# Designing a nanobody against a DUF2508 family protein, one swap at a time

The target is a DUF2508 family protein from Ligilactobacillus saerimneri, and the binder is a nanobody. Residues are numbered sequentially along each chain.

Target sequence: MTKAGEGTKKEPTAIGSNIKHLQEKYSTKIEDWELIAKAHKLAIDTFDEPRDEFEMKNNAVIVSRYKLALDKIVYYKRLLAEVTDE
Starting nanobody, the first baseline: EVQLQASGGGFVQPGGSLRLSCAASGSISSIGQVGWFRQAPGKEREFVSAISGSGYPFSYYADSVKGRFTISRDNSKNTVYLQMNSLRAEDTATYYCAPLYPYYDDDYEVYWGQGTQVTVSS

A model of the two together, with the target as the first chain:
């Protein structure tokens, strides 16, 4: 005989609390990386033709850091979506 | 991991000047770029200025502060400075400094710290 009882609703669970913590962590990562990306984009938007090899290398480093920041934003947005959606 | 601490804020009248300091807990030359940021109450944190690491000097500024603020670096004192001149009411904010890309660590988390308050008012 199956006992028909009212199931106890347990919310939030330890798993639900960990999901909320991850959501907050990933959102903070996105915000910080977006700010870093904006800073590097501003520098890139002011580049002129490089005058020497040192300026060319410095500009390339800034472009590389910008690209990495964009990759980090995409990465953490994907992680946030995964822990938010089932 | 290197943490940066901002200091030197205060109260000034419009048109006044302040110099902020950003001191590193480790070698600041190993961090690369250091940026200044600010956040006014109820607003998002925004970029102010940045300076490259050692080697070829390179600095840049948000349009709102260009011509008024000057960023500089003194590796012998392990410190980055922000000289703020011709201050305006809209410069009122908490100012933070942080590495823009420290050691390219995948686990990098920005340490904002407490910041330093700048208040520009009559």
């Amino acid at each position: 005989m199956t006992k028909a009882g009212e199931g106890t609703k347990k919310e939030p669970t330890a798993i639900g609390s960990n999901i909320k913590h991850l959501q907050e962590k990933y959102s903070t990562k996105i915000e910080d990386w977006e700010l870093i990306a904006k800073a590097h984009k501003l520098a890139i938007d002011t580049f002129d033709e490089p005058r020497d090899e040192f300026e060319m290398k410095n500009n390339a480093v800034i472009v590389s850091r910008y690209k990495l920041a964009l990759d980090k934003i995409v990465y953490y947005k994907r992680l946030l979506a995964e822990v938010t959606d089932e | 991991e290197v943490q940066l601490q901002a200091s030197g804020g205060g109260f000034v009248q419009p048109g006044g000047s302040l110099r902020l300091s950003c001191a590193a807990s480790g070698s600041i030359s190993s961090i690369g770029q250091v940026g200044w940021f600010r956040q006014a109450p109820g607003k998002e944190r925004e970029f102010v200025s940045a300076i490259s690491g050692s080697g070829y000097p390179f600095s840049y500024y948000a349009d709102s502060v260009k011509g008024r603020f000057t960023i500089s670096r003194d590796n012998s004192k392990n410190t980055v400075y922000l000289q703020m001149n011709s201050l305006r009411a809209e410069d009122t904010a908490t100012y933070y400094c942080a590495p823009l890309y420290p050691y390219y660590d995948d686990d990098y988390e920005v340490y904002w710290g407490q910041g330093t308050q700048v208040t520009v008012s009559s």

Every structure and every outcome described here is computed by a model; none has been measured in an experiment.

## The CDR2 loop, near target Asn58

Problem: Is this nanobody a worse binder than the baseline after Ser52 to Pro, a swap in CDR2?

Solution: Yes, it is predicted to bind worse, so the baseline stays as it is. The binder's Ser52 only grazes the target's Asn58, and Pro52 makes no lasting contact at all. Proline also lacks serine's hydroxyl group, but so slight a contact doesn't really explain the loss.

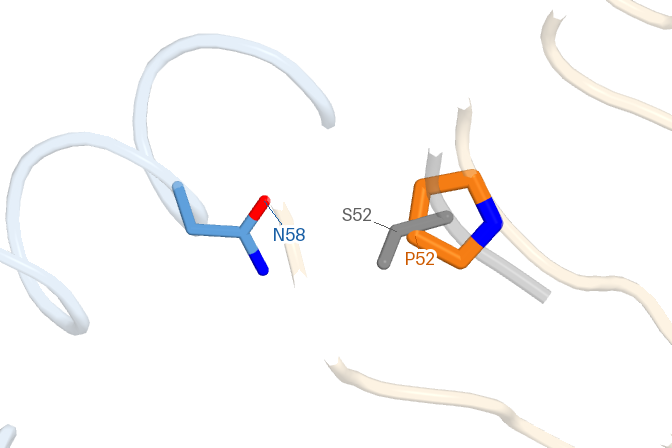
Ser52 to Pro in close-up, with the old side chain in gray, the new one in orange and the target's Asn58 in blue. Only one of the repeated predictions is pictured each time, with dashes for its possible hydrogen bonds; only those that persist from model to model count as bonds in the text.

## The CDR3 loop, from target Ala39 to Lys29

Problem: Does Leu100 to Ala, in CDR3, sacrifice binding strength?

Solution: Yes, some predicted strength is sacrificed, and the baseline is kept. Leu100 rests against the target's Ala39, while Ala100 merely brushes Ile36 and His40. Elsewhere, the binder's Gln33 loses its hydrogen bond to target His40, and its Trp112 loses both its hydrogen bond to target Asp32 and its packing there. Alanine is probably too small to fill leucine's place.

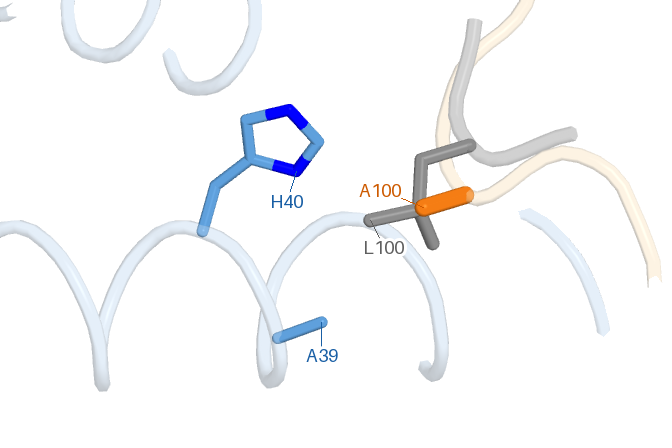
Leu100 to Ala, shown with the target's Ala39 and His40.

Problem: Could Val110 to Ile, near the end of CDR3, give the nanobody a tighter hold on the target?

Solution: No, the predicted hold stays similar, and the swap isn't carried forward. Val110 sits against the target's Asp32; Ile110 does the same and also reaches Ile36. The backbone of the binder's Asp107 gains a hydrogen bond to target Lys29. The extra greasy contact suits Ile36, but it seems to add little overall.

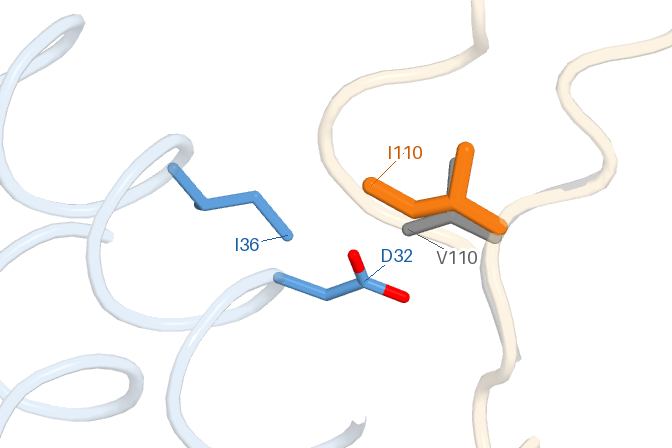
Val110 to Ile, shown with the target's Asp32 and Ile36.

Problem: Is the nanobody a worse binder than the baseline after Asp107 to Glu, also in CDR3?

Solution: No, it is predicted to bind about the same, and the baseline stands. Both side chains carry a negative charge, and both make only glancing contact with the target's positively charged Lys29. Keeping the charge while adding a little length probably changes too little to matter.

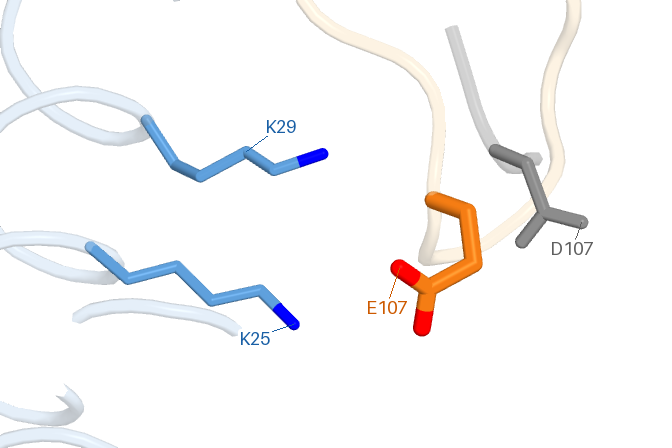
Asp107 to Glu, shown with the target's Lys25 and Lys29.

## The CDR2 pocket, around target Ala43, Phe47 and Ile62

Problem: Does Phe58 to His, in CDR2, sacrifice binding strength?

Solution: Yes, the model expects weaker binding, and the baseline doesn't change. Phe58 nestles among the target's Ala43, Phe47 and Ile62. His58 gives up all three and hydrogen-bonds to target Glu55 instead, while the binder's Tyr60 loses its packing on Ala39. Histidine is aromatic but more polar, so it is likely a poorer match for this greasy patch.

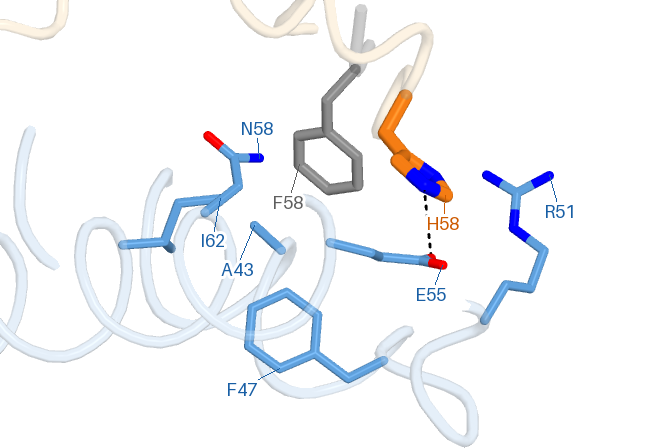
Phe58 to His, shown with the target's Ala43, Phe47, Arg51, Glu55, Asn58 and Ile62.

## The CDR1 loop, facing target Arg65

Problem: Could Gly32 to Asp, in CDR1, give the nanobody a tighter hold on the target?

Solution: Yes, a tighter hold is predicted, and Asp32 joins the baseline. Gly32 has no lasting contact with the target. The binder's new Asp32 lies against the target's Arg65 and forms a salt bridge with it, and the side chain of Tyr60 gains a hydrogen bond to the backbone of target Ala39. The likely reason is charge: a negative side chain now meets a positive one.

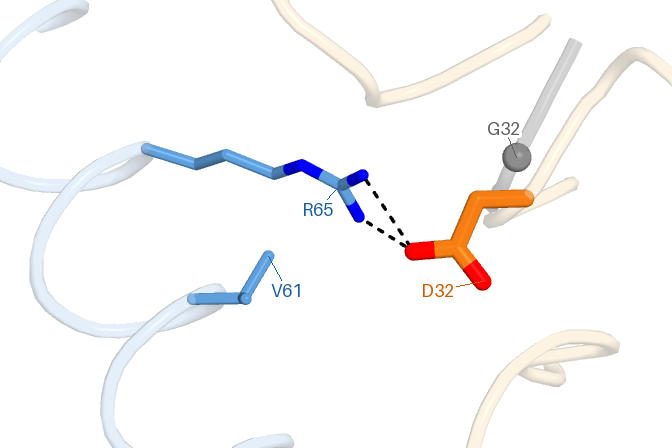
Gly32 to Asp, shown with the target's Val61 and Arg65.

Problem: Is the nanobody a worse binder than this new baseline after Gln33 to Leu, the next residue along CDR1?

Solution: No, the two are predicted to bind about equally well, and Gln33 stays. In this baseline Gln33 hydrogen-bonds to the target's Arg65. Leu33 loses that bond and just touches His40, and the backbone of the binder's Leu100 loses its own hydrogen bond to His40. The contacts show losses without a clear gain, so they don't explain the level result.

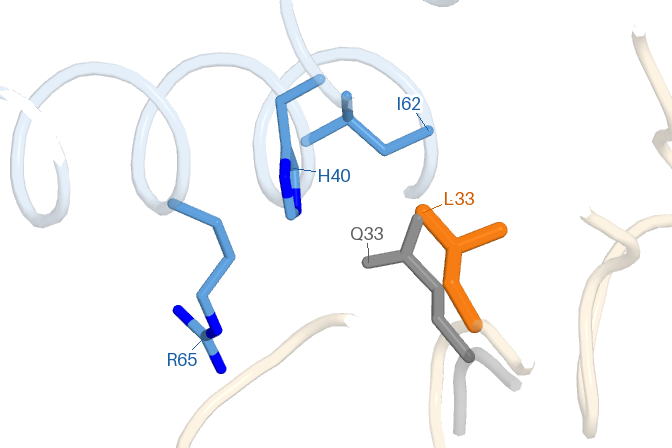
Gln33 to Leu, shown with the target's His40, Ile62 and Arg65.

## The CDR3 loop, over target Ile36, His40 and Arg65

Problem: Does Tyr101 to Gly, in CDR3, sacrifice binding strength?

Solution: No, predicted strength improves, and Gly101 is carried forward. Tyr101 leans on the target's Arg65, whereas Gly101 only skims it. Meanwhile the binder's Leu100 gains packing on target Ile36. Perhaps removing a bulky side chain lets its neighbor settle better, though the contacts can't prove it.

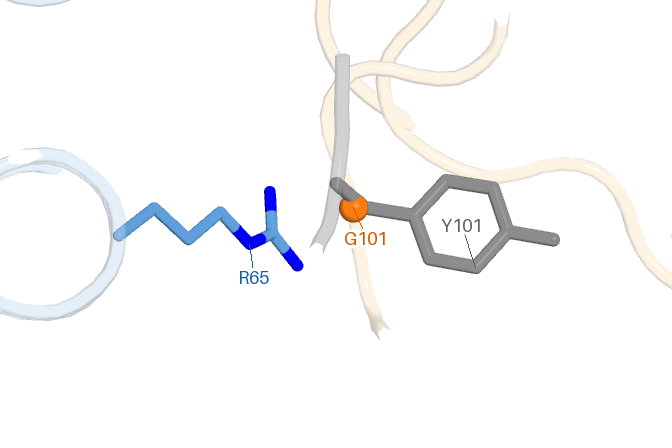
Tyr101 to Gly, shown with the target's Arg65.

Problem: Could Leu100 to Met give the nanobody a tighter hold on the target?

Solution: No, the predicted hold is much the same, and Leu100 remains. Leu100 now packs against the target's Ile36, Ala39 and His40, with a backbone hydrogen bond to His40. Met100 keeps everything except Ile36, which the binder's Phe37 picks up, while Tyr103 gains packing on Arg65. Methionine is also greasy and of similar size, which probably explains the even result.

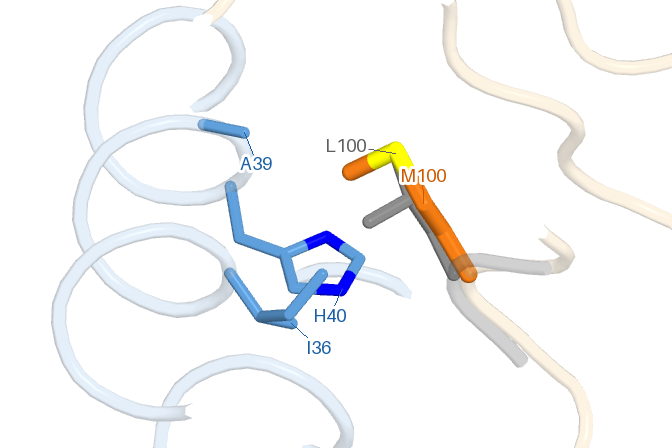
Leu100 to Met, shown with the target's Ile36, Ala39 and His40.

Problem: Is the nanobody a worse binder than the baseline after Leu100 to Ile, at the same position?

Solution: No, it is predicted to be about as good, and again the baseline is unchanged. Ile100 keeps Ile36, His40 and the backbone hydrogen bond but lets go of target Ala39. The binder's Tyr103 gains packing on Ile36 and hydrogen bonds to His40 and to the backbone of Arg65. As with methionine, a greasy side chain of similar size seems to be enough here.

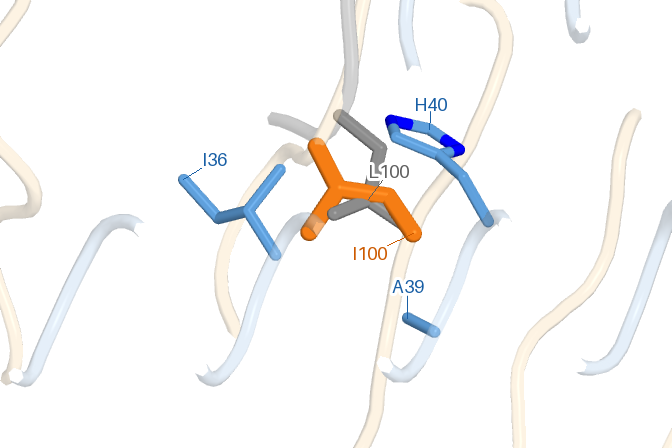
Leu100 to Ile, shown with the target's Ile36, Ala39 and His40.

## The CDR1 loop, between target Ile62 and Arg65

Problem: Does Gln33 to Phe, in CDR1, sacrifice binding strength?

Solution: No, strength is predicted to improve, and Phe33 enters the baseline. Gln33's hydrogen bond to the target's Arg65 gives way to packing on Ile62. The binder's Tyr103 gains contacts with Ile36, His40 and Arg65, although Leu100 loses its backbone hydrogen bond to His40 and Glu109 its salt bridge with Lys29. Phenylalanine's larger, greasy ring probably suits Ile62, a contact that the smaller Leu33 doesn't make.

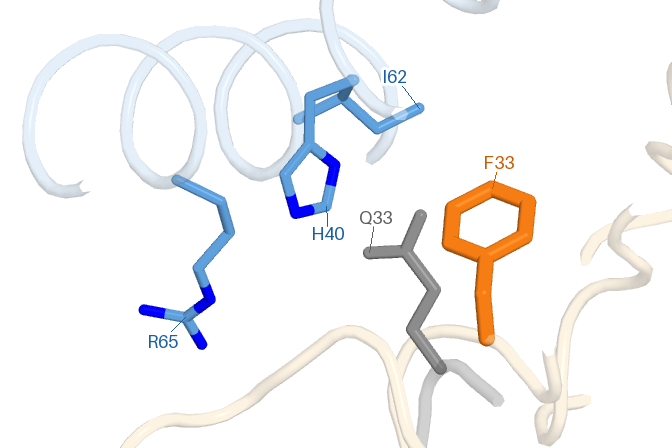
Gln33 to Phe, shown with the target's His40, Ile62 and Arg65.

Problem: Could Asp32 to Gly, which restores the original CDR1 residue, give the nanobody a tighter hold on the target?

Solution: No, a far looser hold is predicted, so Asp32 stays. The salt bridge with the target's Arg65 disappears, leaving Gly32 with a passing touch. The binder's Phe58 also loses Ala43 and Thr46, and new contacts from Phe58, Leu100 and Pro102 don't make up for it. Losing the charge pair is the likeliest cause.

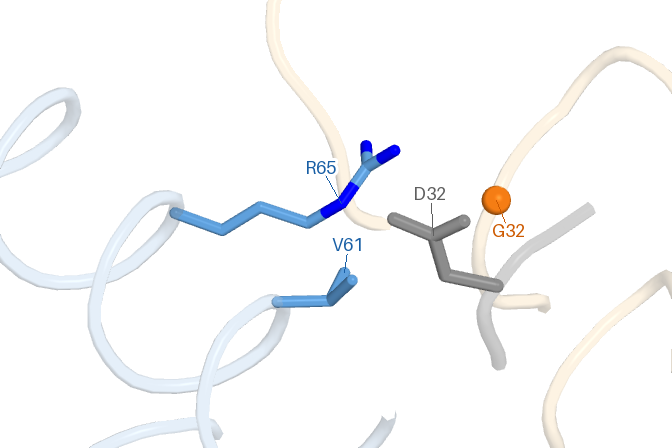
Asp32 to Gly, shown with the target's Val61 and Arg65.

## The CDR2 pocket, with target Thr46 in reach

Problem: Is the nanobody a worse binder than the baseline after Phe58 to Leu?

Solution: Yes, worse binding is predicted, and Phe58 is kept. Phe58 now packs on the target's Ala43, Thr46, Phe47 and Ile62; Leu58 lightly touches only Asn58 and Ile62. The binder's Tyr103 also loses its hydrogen bond to His40. Leucine is greasy but smaller and lacks a ring, so it probably fills the pocket less well.

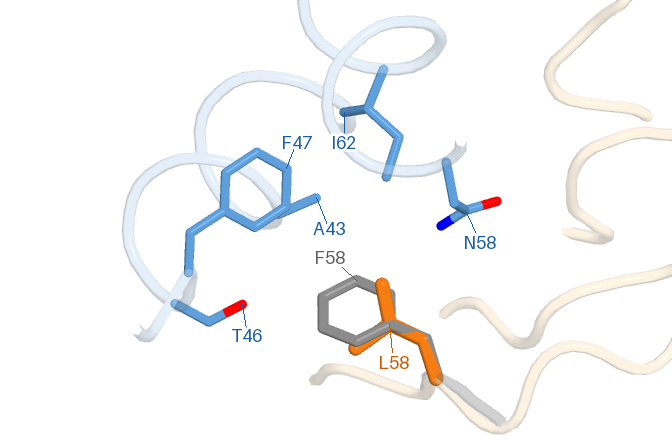
Phe58 to Leu, shown with the target's Ala43, Thr46, Phe47, Asn58 and Ile62.

Problem: Does Pro57 to Ile, next door in CDR2, sacrifice binding strength?

Solution: No, predicted strength is preserved, without a gain, and the baseline holds. Neither residue makes lasting contact with the target. Around them, the binder's Tyr56 swaps packing on Asn58 for a hydrogen bond to target Asp52, and Glu109 regains its salt bridge with Lys29. A side chain that doesn't engage the target plausibly has little direct influence.

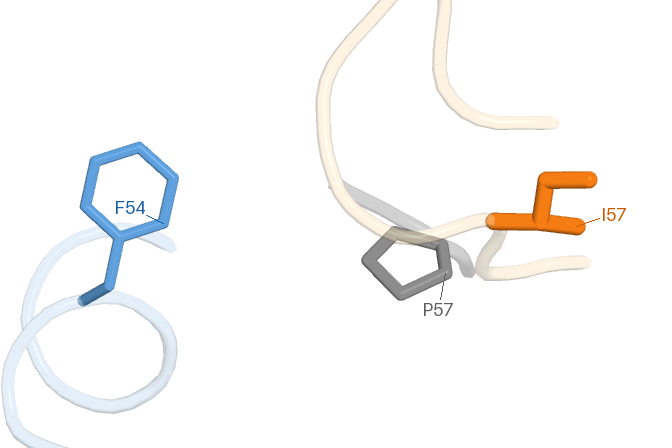
Pro57 to Ile, shown with the target's Phe54.

## The CDR3 loop, from target Lys72 to Trp33

Problem: Could Asp106 to Tyr, in CDR3, give the nanobody a tighter hold on the target?

Solution: No, a looser hold is predicted, and Asp106 remains. Tyr106 keeps the backbone hydrogen bond to the target's Lys72 and adds packing on Lys72 and Leu68. Yet the binder's Phe58 loses Thr46, Tyr103 loses Ile36, and Asp107 loses its backbone hydrogen bond to Lys29. Giving up a negative charge near a lysine may also cost something.

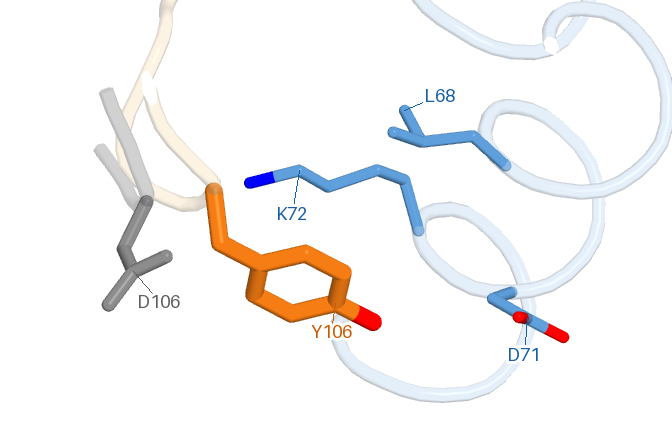
Asp106 to Tyr, shown with the target's Leu68, Asp71 and Lys72.

Problem: Is the nanobody a worse binder than the baseline after Tyr103 to Leu, also in CDR3?

Solution: Yes, it is predicted to bind far worse, and Tyr103 stays. Tyr103 packs on the target's Trp33, Ile36, Arg65 and Leu68 and hydrogen-bonds to His40. Leu103 keeps none of this, and the binder's Phe58 loses Ala43 and Thr46 as well. Leucine has neither the ring nor the hydroxyl, which likely explains the size of the drop.

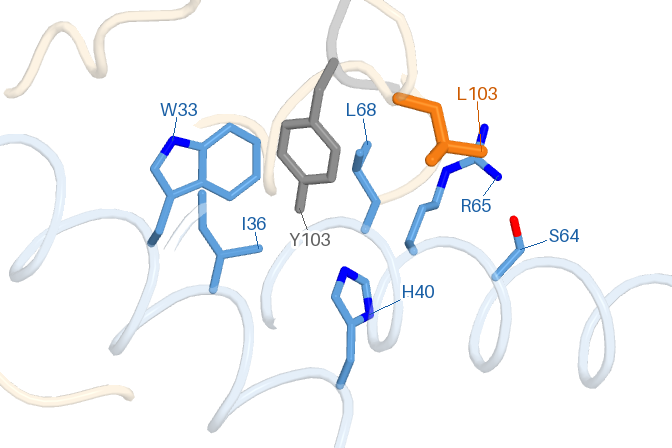
Tyr103 to Leu, shown with the target's Trp33, Ile36, His40, Ser64, Arg65 and Leu68.

## The finished interface

The best design is the baseline left after this last round. It carries Gly32 to Asp, Gln33 to Phe and Tyr101 to Gly, and is predicted to bind far better than the start.

Final nanobody: EVQLQASGGGFVQPGGSLRLSCAASGSISSIDFVGWFRQAPGKEREFVSAISGSGYPFSYYADSVKGRFTISRDNSKNTVYLQMNSLRAEDTATYYCAPLGPYYDDDYEVYWGQGTQVTVSS

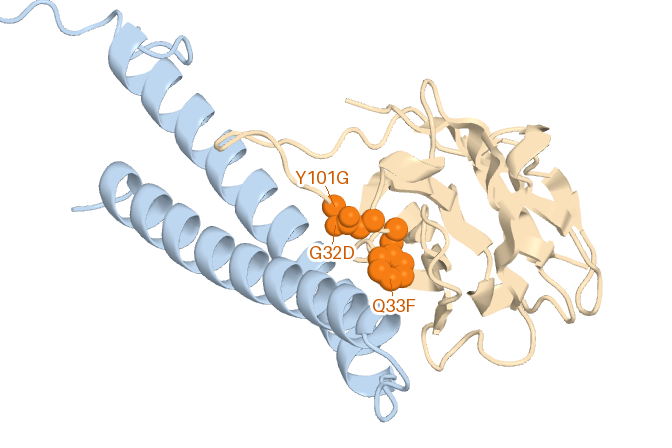
The whole final complex, with the target in pale blue, the nanobody in pale orange and the side chains that differ from the start as orange spheres.

## What this target wants from a binder

The predictions favor a negative charge at binder position 32, facing the target's Arg65: adding Asp32 is predicted to help, and removing it later to hurt badly. Next to it, position 33 favors a large aromatic side chain against Ile62. Leucine there is only predicted to match glutamine.

Position 58 calls for a side chain both greasy and aromatic, among Ala43, Thr46, Phe47 and Ile62. Histidine and leucine each meet half of that, and both are predicted to be worse. Position 103 favors tyrosine, which combines broad packing with a hydrogen bond to His40, though leucine is the only alternative tried.

Position 100 favors a mid-sized greasy side chain: leucine, methionine and isoleucine are predicted to be about level, while alanine falls short in the original background. At 101, glycine is favored over tyrosine, so bulk doesn't seem to be needed there. Position 106 is better left as aspartate than made tyrosine, and 52 better left as serine than made proline, for reasons the contacts only partly show.

Some positions look forgiving: 107 accepts either acid, 110 either valine or isoleucine, and 57 either proline or isoleucine. Others, such as Tyr56, Tyr60, Tyr108 and Trp112, touch the target in the final model but were never varied, so their importance remains open.

In short, the predictions favor an acid for Arg65 and aromatic rings over the greasy patches. They advise against shrinking or adding polarity to the side chains that fill those patches, and against assuming that an extra contact always brings a stronger predicted hold.